The target is a DUF5626 domain-containing protein from Bacilli.

Target sequence: MKKLVFILGCFTIFCFGAKEVQAAETIVLTENTVIYDLEQGGLQQFEVENDLGESYIIIVEKEPQFLLAASSVSNGTYKITKERTLQWKASYKIDVSNNKITRAHSGSATAYTGSFKSLLLKVDSSTQATYYLKRTLLGLESSINLRAKLSGSSIAVTY

Starting minibinder: DLEEIREFFRLYRREQERVRRRLRRAGASERESRLQMELLFQEMIDQFAMQMRILRRRARREGLA

This is the structural model for those sequences.
Amino acid sequence: MKKLVFILGCFTIFCFGAKEVQAAETIVLTENTVIYDLEQGGLQQFEVENDLGESYIIIVEKEPQFLLAASSVSNGTYKITKERTLQWKASYKIDVSNNKITRAHSGSATAYTGSFKSLLLKVDSSTQATYYLKRTLLGLESSINLRAKLSGSSIAVTY
Amino acid sequence: DLEEIREFFRLYRREQERVRRRLRRAGASERESRLQMELLFQEMIDQFAMQMRILRRRARREGLA
């Protein structure tokens, strides 16, 4: 431990200052989300930054529908994508009918560095779906959970 | 301790080789490859900082400074 701490101290003095600032930051108490507006529809793109300074691109897109009588404006299939540039990208689709998530499918995940250890796409409830992802890089695991929460007017996507 | 640091950098070198091989197979340009390798270096710095946080937390619990 002593030699390990000394070596890391020398190496990380330049990184340690930045990492101490990051480590001293408040643990996120509020869930980070973006809000897709169901009435607006179409493709909505969000460029966001979490409390750790990590930048993401989130894209939610309603897929084109065949000509149908409008039963509900929110009915359809939505593709949800989250990307951390040059690190990984993940997407999946949910089917929405009568204000409920009826199916989650078409999961896709690519790691440009590291690897995904586990991939589980699940409809958690009639109003929530989650792509549970675990990524490993340099011996450390992290959870990347791409969650969608449906309301009457929106889809809230966590980041 | 020293073994954990050595293993960390062994994994980093292995990941560098893996990423370089992937880039060559994809026909990536020198610029694209440089950007990817720079990102991997930045990821290594971040993971190293996380590893240090874990080791410091463990040392405090065990009464080591």
């Amino acid at each position: 431990m002593k030699k390990l701490v000394f070596i890391l101290g020398c190496f990380t003095i330049f990184c340690f200052g930045a990492k101490e600032v990051q480590a001293a930051e408040t643990i996120v108490l509020t869930e980070n989300t973006v809000i897709y507006d169901l009435e607006q529809g179409g493709l909505q793109q969000f460029e966001v930054e979490n409390d750790l300074g990590e930048s993401y691109i989130i894209i939610v897109e309603k897929e084109p529908q065949f000509l149908l009588a409008a039963s509900s404006v929110s009915n359809g299939t939505y593709k949800i994508t989250k990307e951390r540039t040059l690190q990984w990208k993940a997407s999946y689709k949910i089917d929405v009918s009568n204000n409920k998530i009826t199916r989650a499918h078409s999961g896709s995940a690519t790691a440009y560095t590291g690897s995904f250890k586990s991939l589980l796409l699940k409809v958690d409830s009639s109003t929530q779906a989650t792509y549970y992802l675990k990524r490993t890089l340099l011996g450390l695991e992290s959870s990347i959970n791409l969650r969608a929460k449906l309301s009457g007017s929106s889809i809230a996507v966590t980041y | 301790d020293l073994e954990e640091i050595r293993e960390f950098f062994r994994l980093y070198r292995r990941e560098q080789e893996r990423v370089r091989r992937r880039l060559r197979r994809a026909g990536a340009s020198e610029r694209e490859s440089r950007l990817q390798m720079e990102l991997l270096f930045q990821e290594m710095i971040d993971q190293f900082a996380m590893q240090m946080r874990i080791l410091r937390r463990r040392a405090r619990r065990e009464g080591l400074a």

All structures and effects on binding here come from computational prediction, not measurement.

What does M50R do to the starting design, whose Met50, in helix 2, rests against the target's Leu140?

Result: The mutation is predicted to be strongly deleterious, and the starting design remains the current lead. The mutant cannot be placed reliably on the target, so no contacts are available to explain why.

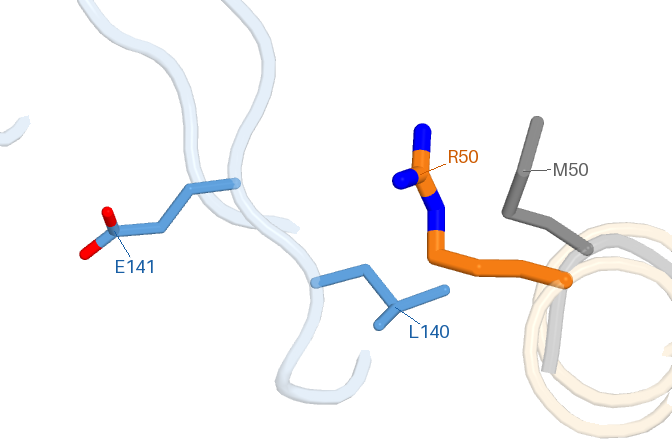
M50R overlaid on the earlier design's pose, with the old side chain gray, the new one orange, and target Leu140 and Glu141 blue. Only one of the repeated predictions is pictured each time, with dashes for its possible hydrogen bonds; some don't hold up in repeat predictions, and the text doesn't count them.

Binder Leu35, in helix 2, only grazes target Leu86. How does L35A fare?

Result: The modelled interaction gets weaker. Ala35 makes no lasting contact and the binder shifts, so the larger leucine may help position the helix.

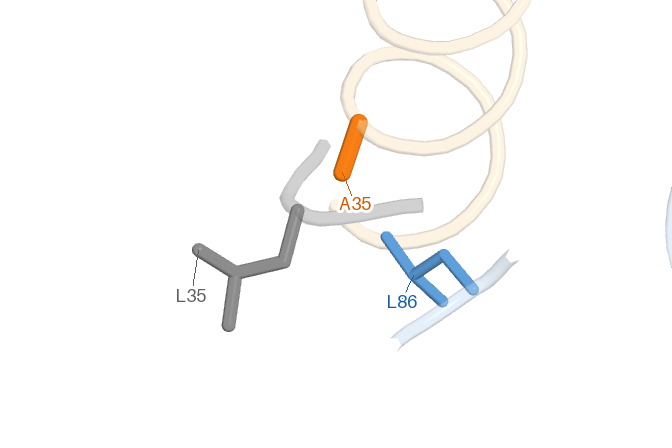
L35A beside target Leu86.

Asp1, in the loop that begins the binder, has no stable contact with the target. What follows from D1M?

Result: This mutant is predicted to bind better and becomes the current lead. The binder repositions, but its new methionine finds no stable partner either, leaving the gain unexplained by direct contacts.

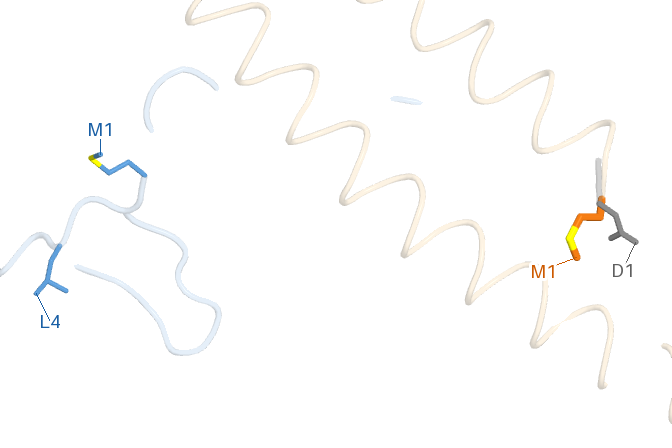
D1M with the target's own Met1 and Leu4.

In helix 2, binder Leu39 lies against target Leu86 and Gln87. What happens with L39V?

Result: The mutation is predicted to be beneficial, making D1M/L39V the current lead. Val39 keeps both partners, and its shorter, beta-branched side chain may fit them more comfortably.

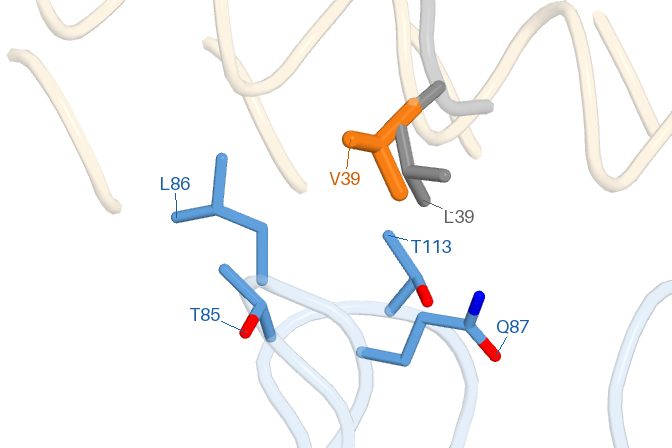
L39V among target Thr85, Leu86, Gln87 and Thr113.

How does V39I compare, enlarging the valine that now meets target Leu86 and Gln87?

Result: It is predicted to be neutral, so Val39 stays. Isoleucine touches the same pair and is also beta-branched, suggesting that shape matters more here than small size.

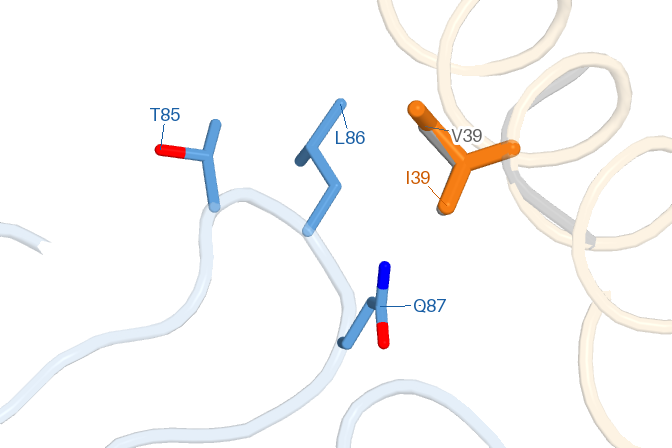
V39I with target Thr85, Leu86 and Gln87.

Binder Glu15, in helix 1, hydrogen-bonds to the target backbone at Gly114 and touches target Leu137 and Leu138. What is the effect of E15Y?

Result: The mutant is predicted to bind far more weakly. No reliable binding arrangement emerges, perhaps because a bulky ring cannot replace a carboxylate accepting a backbone hydrogen bond.

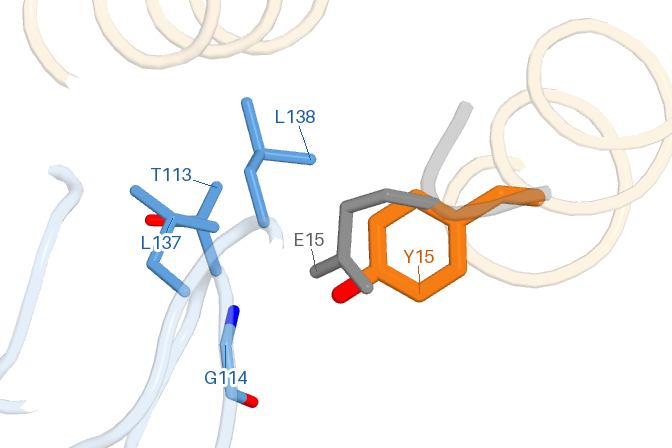
E15Y overlaid on the earlier pose, with target Thr113, Gly114, Leu137 and Leu138.

Gln36, in binder helix 2, touches target Leu86 and hydrogen-bonds to its backbone. What does Q36R change?

Result: The modelled interaction weakens. Arg36 retains both contacts, but binder Val39 loses touch with target Gln87, so the longer side chain may disturb nearby packing.

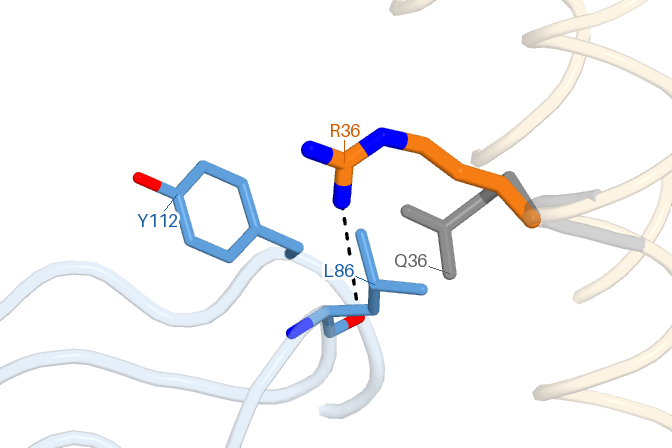
Q36R with target Leu86 and Tyr112, the old binder overlaid on the new pose.

Binder Gln47, in helix 2, nestles against target Leu137, Leu138 and Leu140. How does Q47Y perform?

Result: It is predicted to bind much worse. Tyr47 keeps only Leu140, and the binder shifts, separating its Glu15 from target Leu138 and its Met50 from target Leu140. The rigid ring probably fits poorly among these leucines.

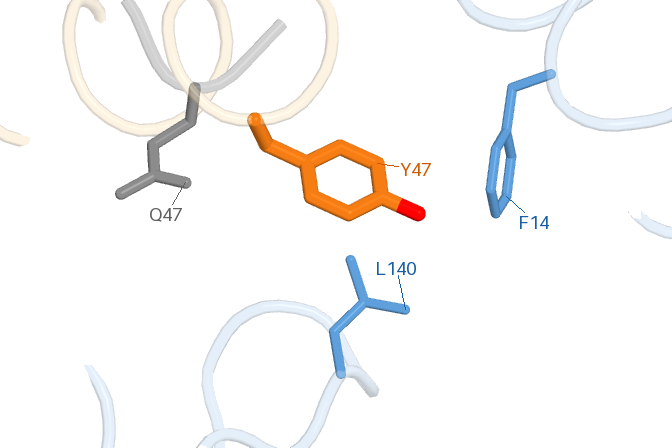
Q47Y with target Phe14 and Leu140, the old binder overlaid on the new pose.

What about L11M, in helix 1, where binder Leu11 contacts target Leu138?

Result: Predicted binding is essentially unchanged, and Leu11 stays. Methionine reaches target Gly139 as well as Leu138, but either hydrophobic side chain seems sufficient.

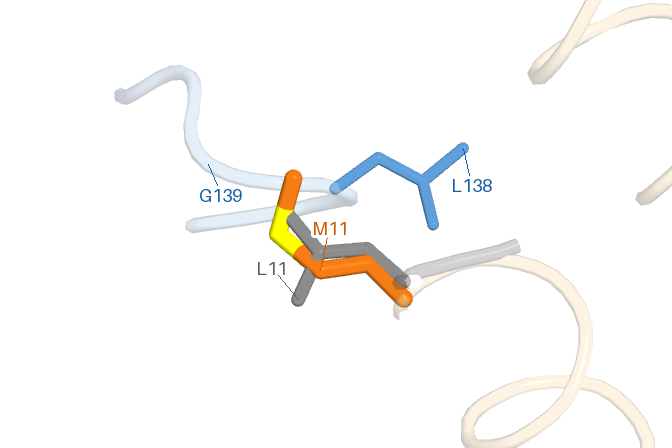
L11M beside target Leu138 and Gly139.

Binder Met50 still touches target Leu140. What does M50R do in the D1M/L39V background?

Result: The mutant is predicted to bind more tightly, and D1M/L39V/M50R becomes the current lead. Arg50 keeps the Leu140 contact and hydrogen-bonds to the target backbone at Glu141, while binder Gln47 gains a backbone hydrogen bond to target Leu137. The same mutation was predicted to be strongly deleterious in the starting design, so the intervening mutations may have positioned the binder to use arginine's polar tip.

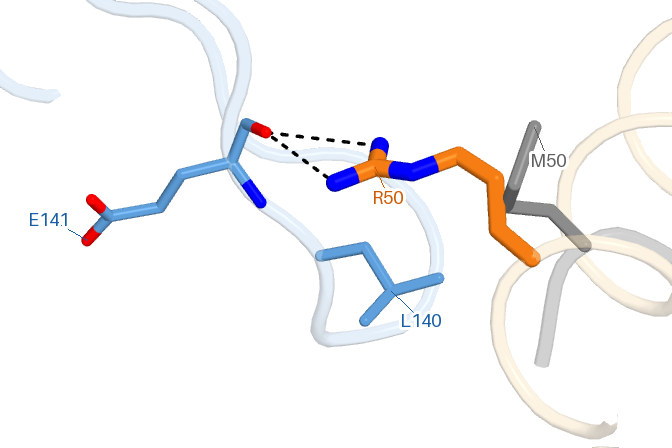
M50R beside target Leu140 and Glu141.

Glu32, in binder helix 2, has no consistent target partner. What comes of E32R?

Result: The mutation is predicted to be neutral and is not kept. Arg32 reaches target Leu86, a contact that apparently adds little.

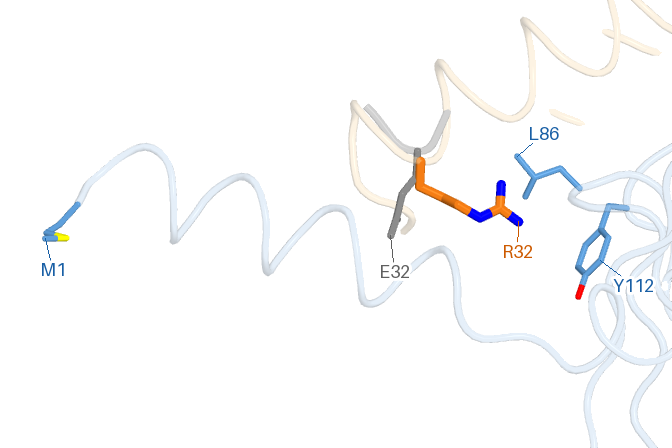
E32R with target Met1, Leu86 and Tyr112.

Binder Arg22, in helix 1, hydrogen-bonds to the backbone of target Tyr112. What happens when R22E reverses its charge?

Result: The modelled interaction stays about as strong, and the current lead stands. Glu22 makes no persistent target contact, which suggests the hydrogen bond is dispensable.

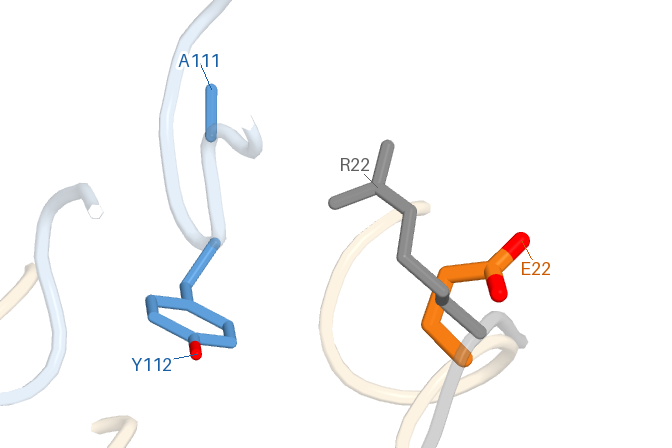
R22E with target Ala111 and Tyr112.

And R22K, which swaps that same partner of target Tyr112 for another positive residue?

Result: This too is predicted to be neutral, so Arg22 remains. Lys22 hydrogen-bonds to the target backbone at Ala111 and Tyr112, yet adding bonds here seems to matter as little as removing them.

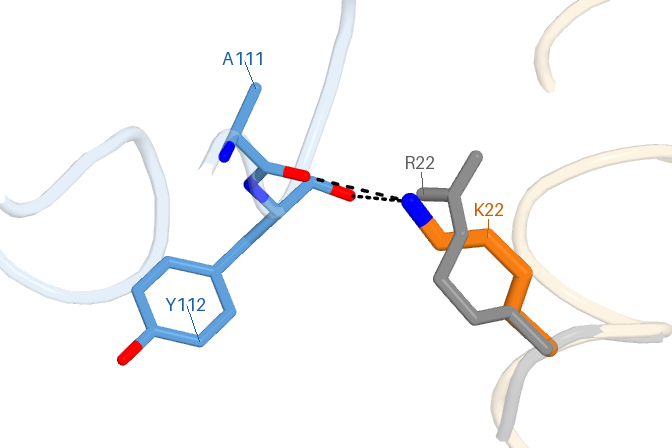
R22K with target Ala111 and Tyr112.

How does Q36M fare, replacing the binder glutamine that touches target Leu86 and bonds to its backbone?

Result: The mutant is predicted to bind worse. Met36 touches target Leu86 and Tyr112 but lacks the hydrogen bond. Together with Q36R, this suggests the site prefers both glutamine's polar amide and its size.

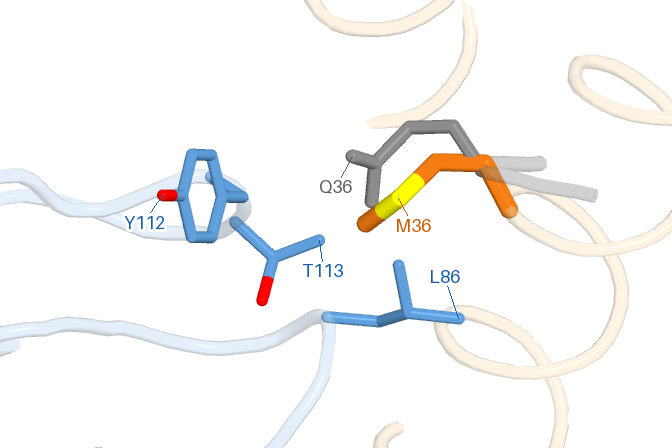
Q36M among target Leu86, Tyr112 and Thr113.

Binder Glu43, in helix 2, forms a salt bridge with target Arg135, hydrogen-bonds to target Thr113 and leans on target Gln87 and Leu137. What does E43V do?

Result: It is predicted to be deleterious. Val43 still touches Gln87 and Leu137, but both polar links vanish, and binder Gln47 loses its packing against target Leu137. The missing carboxylate is the likely cause.

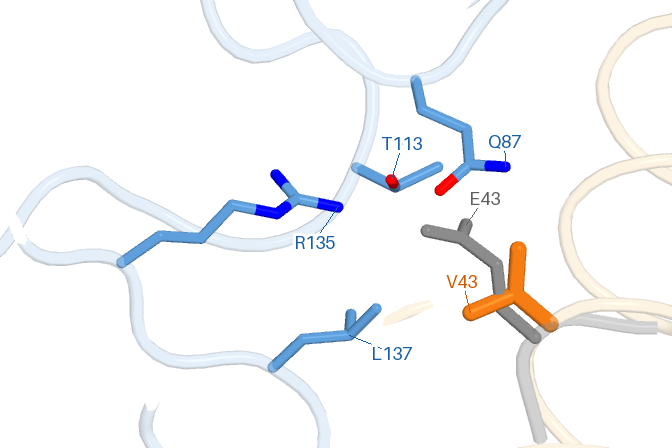
E43V among target Gln87, Thr113, Arg135 and Leu137.

Leu40, in binder helix 2, sits against target Thr113. What is the effect of L40Q?

Result: The modelled interaction gets much weaker. The mutant has no dependable placement on the target, possibly because a polar amide is costly to bury where leucine sat.

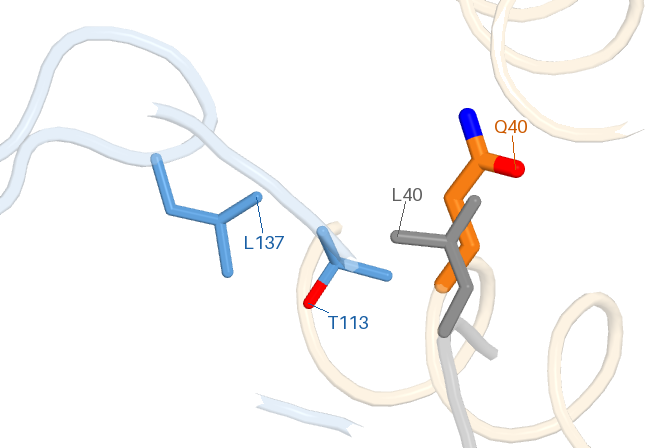
L40Q overlaid on the earlier pose, with target Thr113 and Leu137.

What if L40E instead replaces that leucine beside target Thr113 with a negative charge?

Result: This mutant is predicted to bind far worse. Its placement is also uncertain, and the two mutants together suggest a need for a nonpolar side chain here.

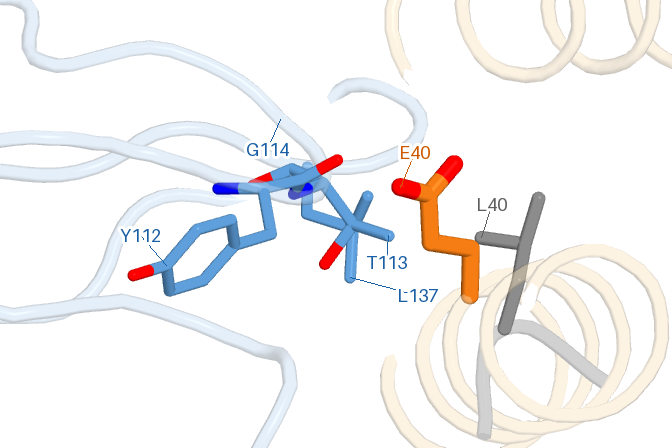
L40E overlaid on the earlier pose, with target Tyr112, Thr113, Gly114 and Leu137.

The best design overall is D1M/L39V/M50R, which has a confidently modelled interface and is predicted to bind far better than the starting design.

Final sequence: MLEEIREFFRLYRREQERVRRRLRRAGASERESRLQMEVLFQEMIDQFARQMRILRRRARREGLA

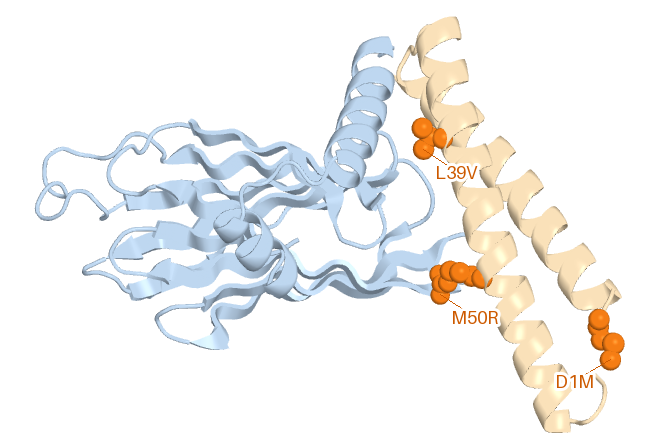
The final complex, with the target pale blue, the binder pale orange and side chains that differ from the start as orange spheres.

The predictions favor a binder that covers the target's Leu137, Leu138 and Leu140 while hydrogen-bonding to nearby backbone. Binder Phe8, Leu11, Tyr12 and Met44 surround target Leu138, though only position 11 was varied, and it accepts methionine. The interface appears to depend most on binder Glu15 for its backbone bond, nonpolar Leu40 for packing and flexible Gln47 for its fit among the leucines. Binder Gln36 adds an amide at target Leu86, and binder Glu43 supplies a negative charge for target Arg135.

On the binder, the predictions also favor valine or isoleucine at 39, methionine at 1 for unclear reasons, and arginine at 50 once D1M/L39V is in place. Positions 22 and 32 tolerate charge reversal. The changes to avoid, by these predictions, are tyrosine at 15 or 47, polar residues at 40, arginine or methionine at 36, valine at 43 and alanine at 35.